Designing a minibinder for an ATP-dependent zinc protease

The site on this ATP-dependent zinc protease, from a Bdellovibrionales bacterium, poses a problem of mixed chemistry. It is made mostly of strands, on which hydrophobic side chains lie among lysines, arginines, a glutamate and exposed backbone groups. A binder has to cover the greasy parts without leaving their polar neighbours unpaired.

Target sequence: MKKKPEKGILGWREIIAIPTLGIKQINVKVDTGAQTSALHVTNLKVKKRGRTKFAYFRVHPKQKSSLPIIETKAKIKDFRRIRSSNGIVSERPVIDVDIVIGQNKFQIELNLVNRDLMGYRMLLGRSAMKGRYLVDSGKSYQQSKHRKKRKKHI

The starting design is a helical minibinder of 64 residues: QYMSKEEAREQFGMFMSKADNPREALYYIRKFVEMLVENGVPEEVARKEAVKFFKENIEFFLKQ

Co-folded model of the target and the binder:
Amino acid sequence: MKKKPEKGILGWREIIAIPTLGIKQINVKVDTGAQTSALHVTNLKVKKRGRTKFAYFRVHPKQKSSLPIIETKAKIKDFRRIRSSNGIVSERPVIDVDIVIGQNKFQIELNLVNRDLMGYRMLLGRSAMKGRYLVDSGKSYQQSKHRKKRKKHI
Amino acid sequence: QYMSKEEAREQFGMFMSKADNPREALYYIRKFVEMLVENGVPEEVARKEAVKFFKENIEFFLKQ
Repeated sequence: MKKKPEKGILGWREIIAIPTLGIKQINVKVDTGAQTSALHVTNLKVKKRGRTKFAYFRVHPKQKSSLPIIETKAKIKDFRRIRSSNGIVSERPVIDVDIVIGQNKFQIELNLVNRDLMGYRMLLGRSAMKGRYLVDSGKSYQQSKHRKKRKKHI
Repeated sequence: QYMSKEEAREQFGMFMSKADNPREALYYIRKFVEMLVENGVPEEVARKEAVKFFKENIEFFLKQ
């Protein structure tokens, strides 16, 4: 049997882009306890256009800052009942987005939630990492070293 | 445990946004109640909360 393909290494946190939403940089926490990735949004509205529903929302990609504000929209793929780590179930719209991690661009599902994600704007779930990445729980920014600003406060 | 009342109100709005007509609205009200019960809310309390949120939203819904 030939040598197995090598997976990339994520730190427990990374900086990624979401071109579909016009987000050039956003901090993401890796969350192996979640199947589907989650994005913290505000002003979430659902509007119907024909038979298709769209989510309209705001994203604040910089933590601890009110700017920039990215107002955007996305087609709702479906609505899912999602259990959070505190055990609470909620109904959330799910969208498809392209993300960029390091040199890799690929599509993921992203549920939209109007709730703080423990100081992060986004959680990266197992479905986004399966077959692509291993996680080094002791390191940060393994795929995004060139994108980070100084992180002396850690 | 329970989501906050503010979170529950937002969730009610999410369920109502899925409805295209009054019959679907009734269906999604029931689904909202089921979600609250799954989160540990006693069924009678969940039904009372759903009625309260529906009354709060009816004028806004009709003005859309």

All structures and binding effects here are predicted by computation, not measured.

Mutant 1. M3F/Q11R/N39F changes binder Met3, which touches target Ile88, and binder Gln11 and Asn39, which hydrogen-bond to the target backbone at Glu91 and Val89, respectively. It is predicted to weaken binding greatly. No reliable complex emerges, perhaps because both amides are lost.

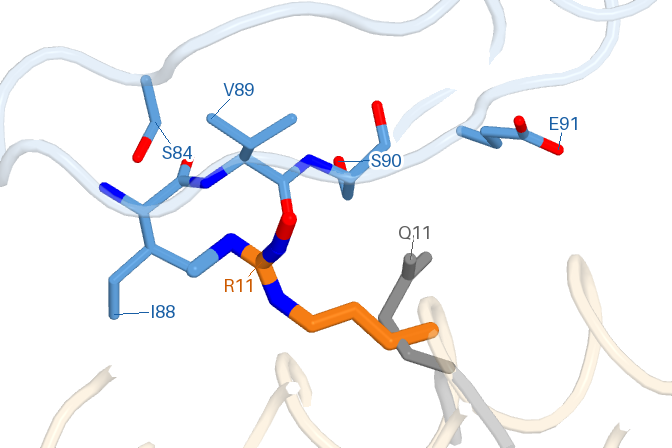
Q11R near target Ser90 and Glu91, with the old side chain gray, the new one orange and target residues blue. Here and below, any dashes link polar atoms that lie close in one sampled model; the discussion ignores those that don't recur across predictions.

Mutant 2. Q11E/F15Y/E38D alters binder Gln11 and Phe15, both against target Glu91, and shortens Glu38, which forms salt bridges with target Arg81 and Arg83. Predicted binding weakens sharply, and the placement becomes uncertain. The new Glu11 may repel the target's glutamate.

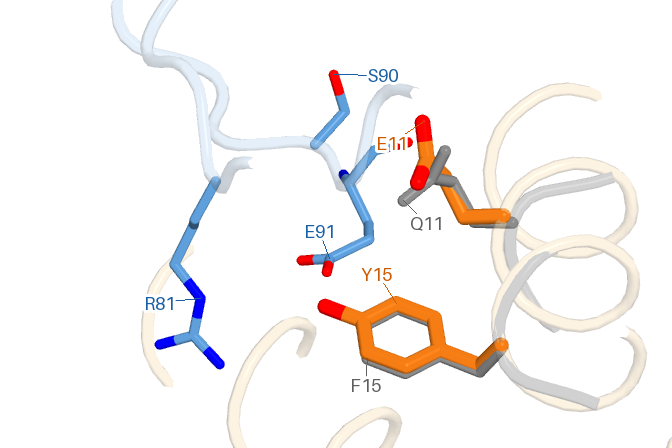
Q11E/F15Y overlaid on the earlier pose, with target Arg81, Ser90 and Glu91.

Mutant 3. In M14V/D20L/N39F, binder Asn39 changes along with Met14, which rests on target Leu44, Val46, Phe79, Glu91 and Pro93, and Asp20, which pairs with target Lys48 and Lys53. The set is expected to weaken binding severely. No dependable pose results; valine may be too short for that patch, though its share is not isolated.

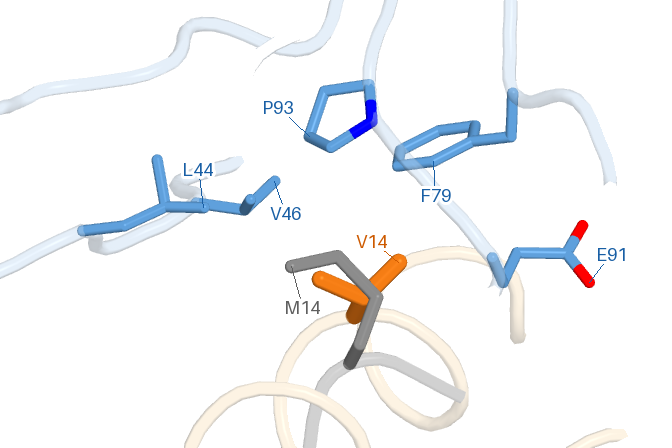
M14V among target Leu44, Val46, Phe79 and Pro93.

Mutant 4. Y2P/M16L/D20N replaces binder Tyr2, which grazes target Ile88, Met16, which has no steady partner, and the lysine-paired loop residue Asp20. This is predicted to strengthen binding, and all three replacements carry forward. Asn20 hydrogen-bonds to target Lys48, binder Glu7 gains a salt bridge to target Arg115, and binder Met3 loosens from Ile88. A small shift in seating may outweigh the lost lysine pairing.

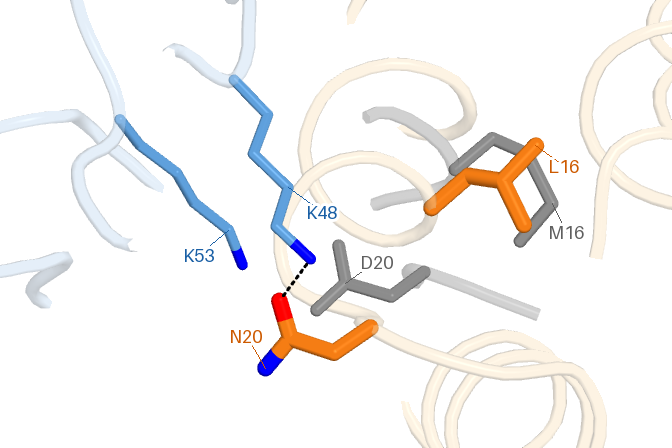
D20N and M16L, with target Lys48 and Lys53.

Mutant 5. M3F/E10V/L26V changes binder Met3, now only brushing target Ile88 through Ser90, Glu10, which touches target Asn114, and Leu26, off the interface in helix 2. Against the best design so far, it is predicted to weaken binding greatly. Without a credible complex, the cause stays open.

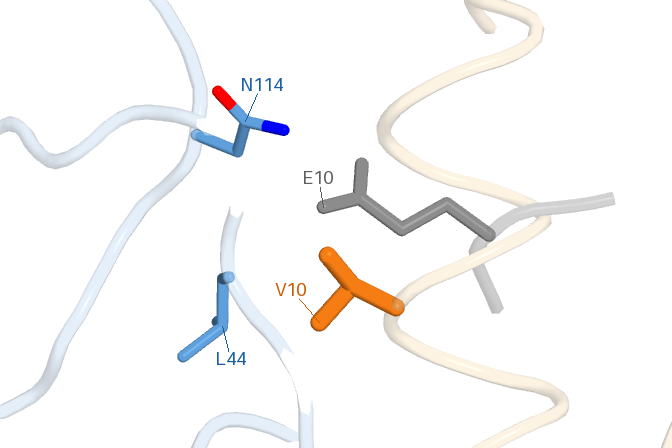
E10V beside target Leu44 and Asn114.

Mutant 6. E10V/F54Y pairs the same replacement beside target Asn114 with a hydroxyl on binder Phe54, a helix 3 residue without steady target contact. Computed binding weakens steeply. The binder finds no settled position, so contacts offer no explanation.

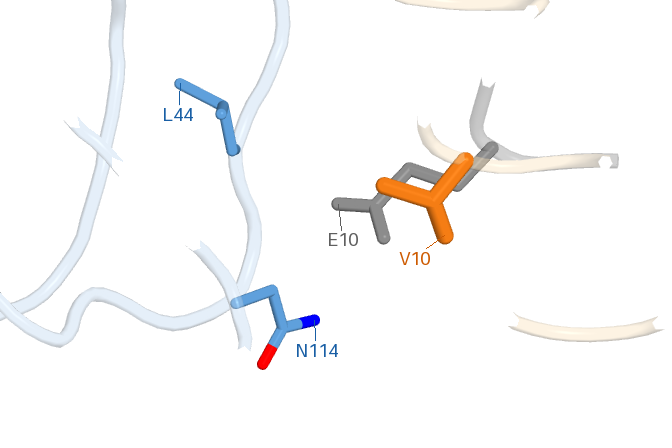
E10V superimposed on the earlier pose, near target Leu44 and Asn114.

Mutant 7. P2R/Q11Y replaces binder Pro2, at the fringe of target Ile88, and Gln11, bonded to the backbone of target Glu91. The pair is predicted to weaken binding drastically, leaving no trustworthy pose. A bulky ring probably cannot reproduce glutamine's hydrogen-bond geometry.

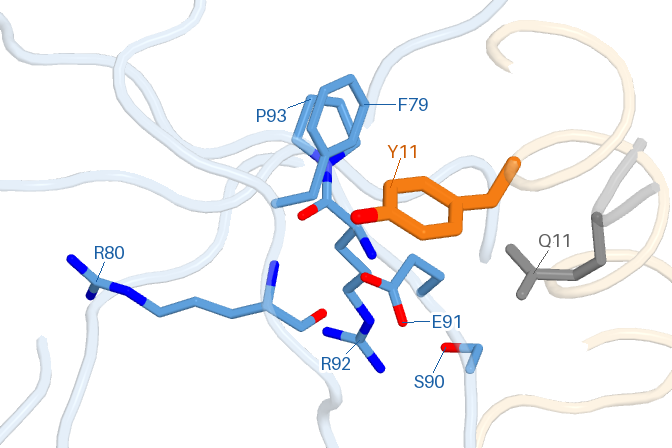
Q11Y laid over the earlier pose, with target Phe79, Ser90 and Glu91.

Mutant 8. Q11M/F15L/N20I puts aliphatic or thioether side chains at binder Gln11 and Phe15, which meet target Glu91, and Asn20, which bonds to target Lys48. Binding is expected to weaken greatly. The complex is unresolved, plausibly because methionine and isoleucine cannot stand in for hydrogen-bonding amides.

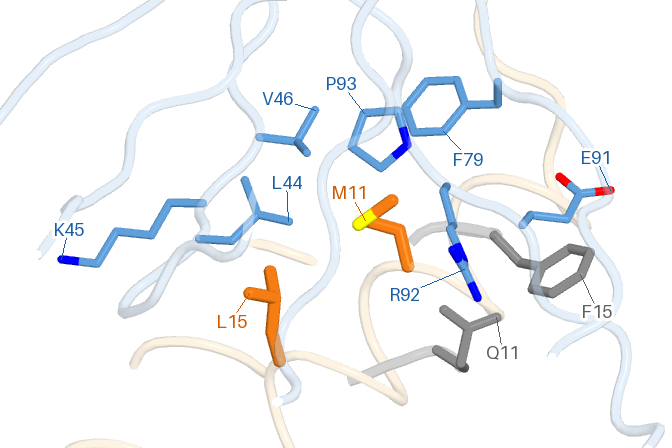
Q11M/F15L facing target Phe79, Glu91 and Pro93.

Mutant 9. Q1T/K18W changes binder Gln1, which skims target Ile88, and Lys18, which lies on target Phe79 and forms a salt bridge with Glu91. A large weakening of binding is predicted, with no clear docking. Tryptophan may be too wide here, and it lacks the complementary charge.

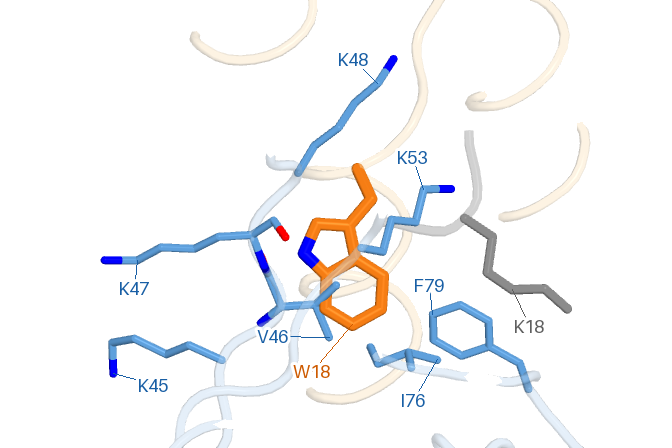
K18W overlaid on the earlier pose, near target Val46, Lys53 and Phe79.

Mutant 10. F15Y/N20L adds a hydroxyl to binder Phe15, beside target Glu91, and removes the Asn20 amide that reaches target Lys48. Together they are predicted to weaken binding severely. No firm pose remains; leucine may suit the target's lysines poorly, but either replacement could contribute.

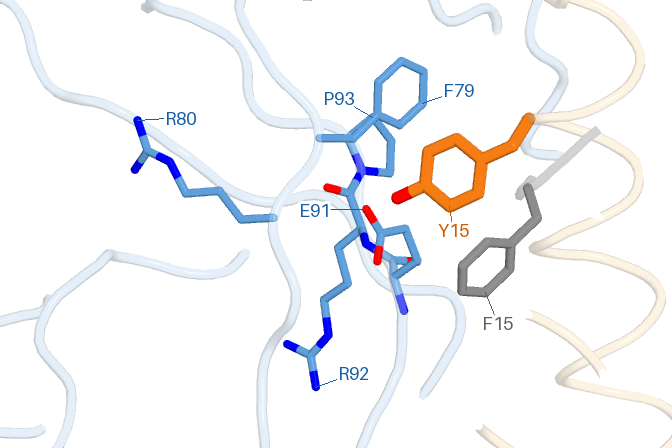
F15Y placed on the earlier pose, beside target Phe79 and Glu91.

Mutant 11. E10H/M14S alters helix 1 of the binder where Glu10 meets target Asn114 and Met14 covers the patch around target Val46. Modelled binding weakens sharply. The arrangement is uncertain, but a small polar serine would likely leave that hydrophobic surface uncovered.

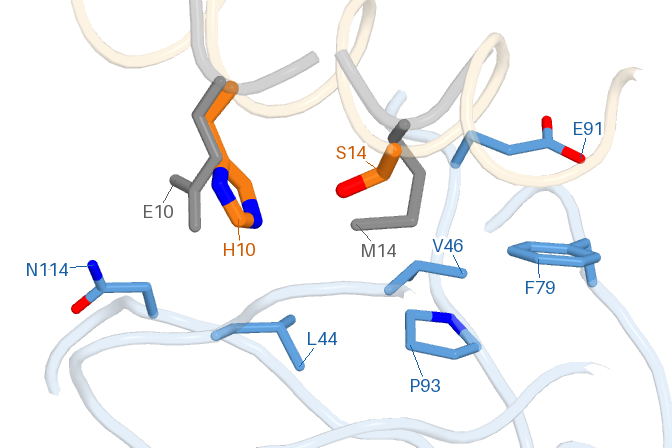
M14S and E10H on the earlier pose, with target Leu44, Val46, Phe79 and Asn114.

Mutant 12. N20Y/E38Y/N39V replaces binder Asn20, Glu38 and Asn39, the respective partners of target Lys48, the Arg81 and Arg83 pair, and the Val89 backbone. It is predicted to weaken binding greatly. No convincing complex forms, perhaps because so many polar links go at once.

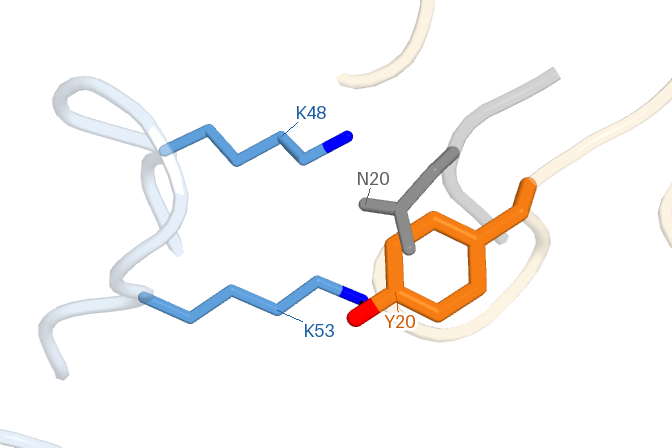
N20Y near target Lys48 and Lys53.

Mutant 13. M14L/K18R/E38I changes binder Met14 on the hydrophobic patch, Lys18 at target Glu91, and Glu38 at the target's arginines. The prediction is much weaker binding. Arg18 preserves the lysine's contacts, but Leu14 loses target Leu44, Val46 and Phe79, and Ile38 keeps only target Val89. Lost reach and lost charge pairing are the likely costs.

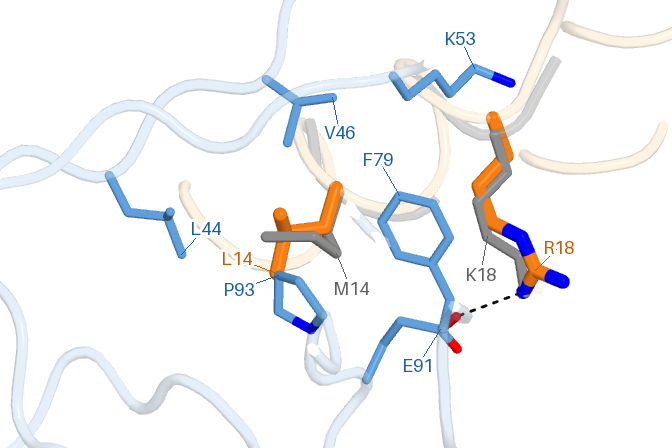
M14L/K18R with target Val46, Lys53, Phe79, Glu91 and Pro93.

Mutant 14. M35Y/E38K/N39R remodels helix 2, where binder Met35, Glu38 and Asn39 all touch target Val89. It is expected to weaken binding by a wide margin. Tyr35 bonds to the Val89 backbone, but Arg39 only rests on target Ile88, and Lys38 sits near target Arg81. Charge repulsion probably contributes.

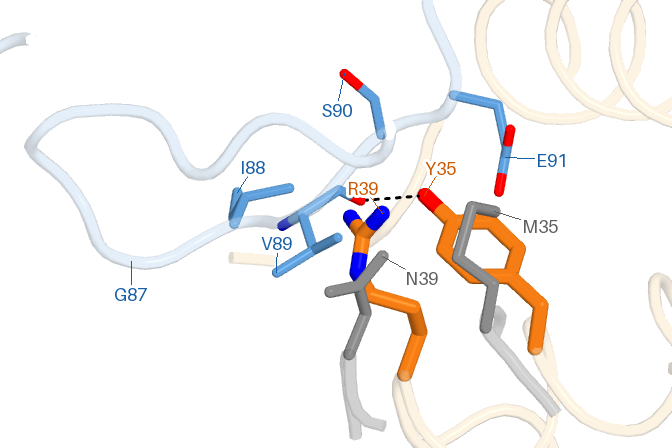
N39R and M35Y along target Ile88, Val89 and Ser90.

Mutant 15. M3F/E10V/G13I changes binder Met3, loosely against target Ile88, Glu10, on target Asn114, and Gly13, which has no steady partner. The combination is predicted to strengthen binding and becomes the best design so far. Phe3 lies against target Ile88 and Ser90, Val10 retains Asn114, and the backbone of binder Pro2 bonds to target Arg115. Target Phe79 gains contact with binder Ser17 and loses it with Met14. Mutant 5 shares M3F/E10V, so context matters: replacing glycine may steady helix 1, or L26V may have harmed the fold.

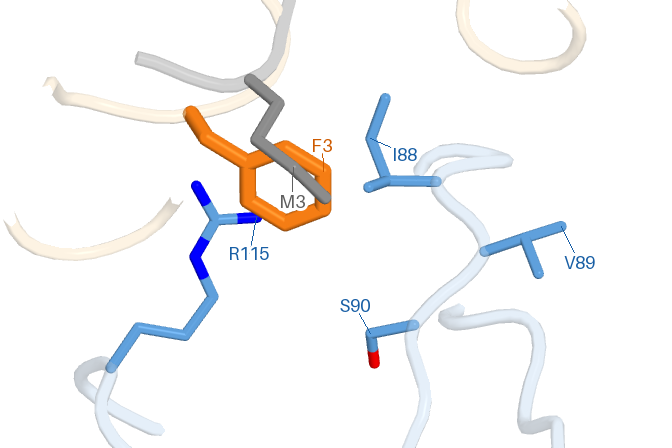
M3F beside target Ile88, Ser90 and Arg115.

Mutant 16. I29T/F54Y makes binder Ile29 in helix 2 and Phe54 in helix 3 more polar; neither steadily touches the target. Predicted binding strengthens, and both replacements are kept. The new residues also stay off the interface, while binder Gln64 gains a hydrogen bond to the backbone of target Lys48. Altered helix packing is a possible, indirect cause.

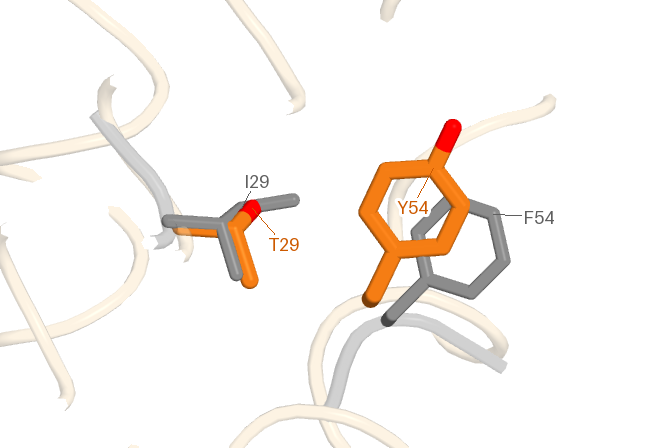
I29T/F54Y, with no target residue close enough to draw.

Mutant 17. S4T/S17A/E34D changes binder Ser4 and Glu34, both without lasting contacts, and Ser17, which touches target Val46 and Phe79. It is predicted to leave binding about unchanged and is not kept. Ala17 retains that packing and the backbone hydrogen bond to target Lys53, suggesting that the hydroxyl is dispensable.

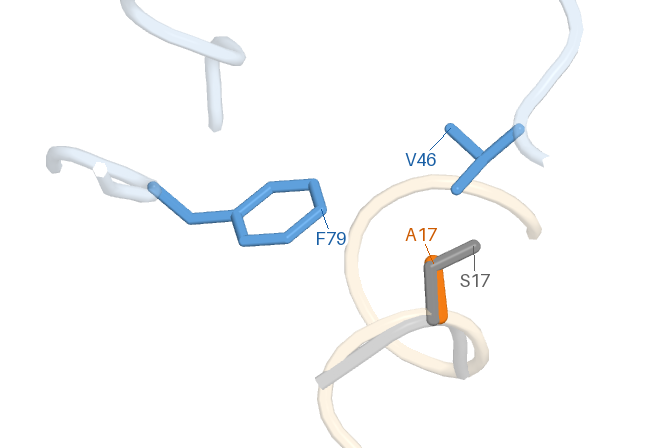
S17A against target Val46 and Phe79.

Mutant 18. F3M/K18Y/M35I replaces binder Phe3 on target Ile88 and Ser90, Lys18 on target Phe79 and Glu91, and Met35 on target Val89. Binding is computed to weaken greatly, and no pose is well defined. As in mutant 9, an aromatic at position 18 cannot supply the salt bridge, which may be part of the cause.

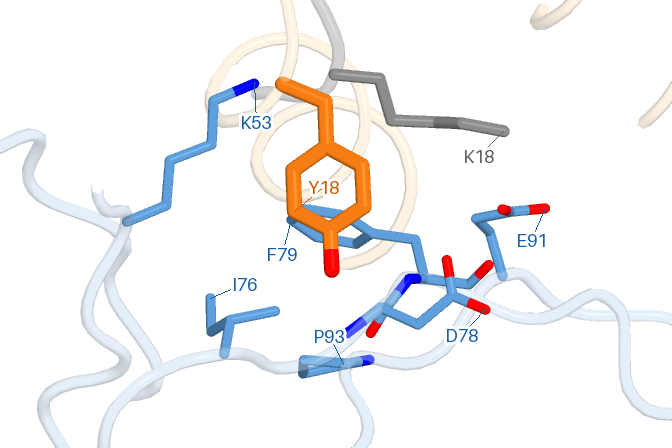
K18Y set on the earlier pose, near target Lys53, Phe79 and Glu91.

Mutant 19. F3G/F15Y removes the ring of binder Phe3 from target Ile88 and Ser90 and adds a hydroxyl to Phe15, beside target Glu91. It is predicted to weaken binding. Tyr15 keeps its contact, whereas Gly3 has no steady one and binder Pro2 loses target Ile88 and Arg115. The ring at position 3 probably helps seat the N-terminal loop.

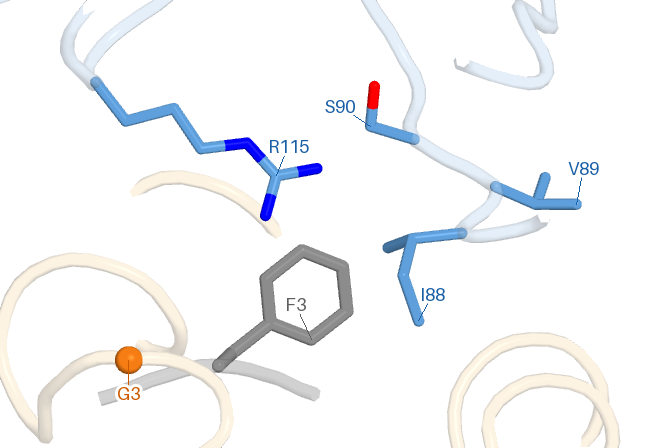
F3G near target Ile88, Ser90 and Arg115.

The best design overall is mutant 16, which carries Y2P/M3F/E10V/G13I/M16L/D20N/I29T/F54Y. It is predicted to bind far more strongly than the starting design, with a confidently modelled interface.

Final sequence: QPFSKEEARVQFIMFLSKANNPREALYYTRKFVEMLVENGVPEEVARKEAVKFYKENIEFFLKQ

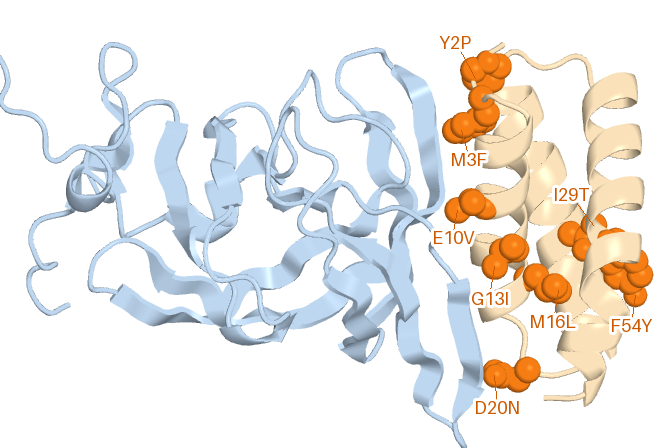
The final complex, with the target pale blue, the binder pale orange and side chains that differ from the start as orange spheres.

The predictions favor a binder that combines hydrophobic cover with well-placed polar groups, although every mutant carries several replacements and individual roles remain inferences. Binder position 14 appears to need a long, flexible methionine over target Leu44, Val46, Phe79 and Pro93. Binder Phe3 and Met35 cover target Ile88 and Val89, and the amides of binder Gln11 and Asn39 satisfy the target backbone at Glu91 and Val89. Charges are best matched, with a positive residue at binder position 18 for target Glu91 and a glutamate at 38 for target Arg81 and Arg83. A small residue suffices at binder position 17, and a polar one at 20 suits the target's lysines, with Asn20 reaching Lys53 in the final model.

The same predictions argue against shortening Met14, trading the amides for bulky or greasy groups, placing an aromatic at 18 or putting a positive charge at 38. Positions off the interface also deserve attention, since the same interface replacements can fare very differently depending on the helices behind them.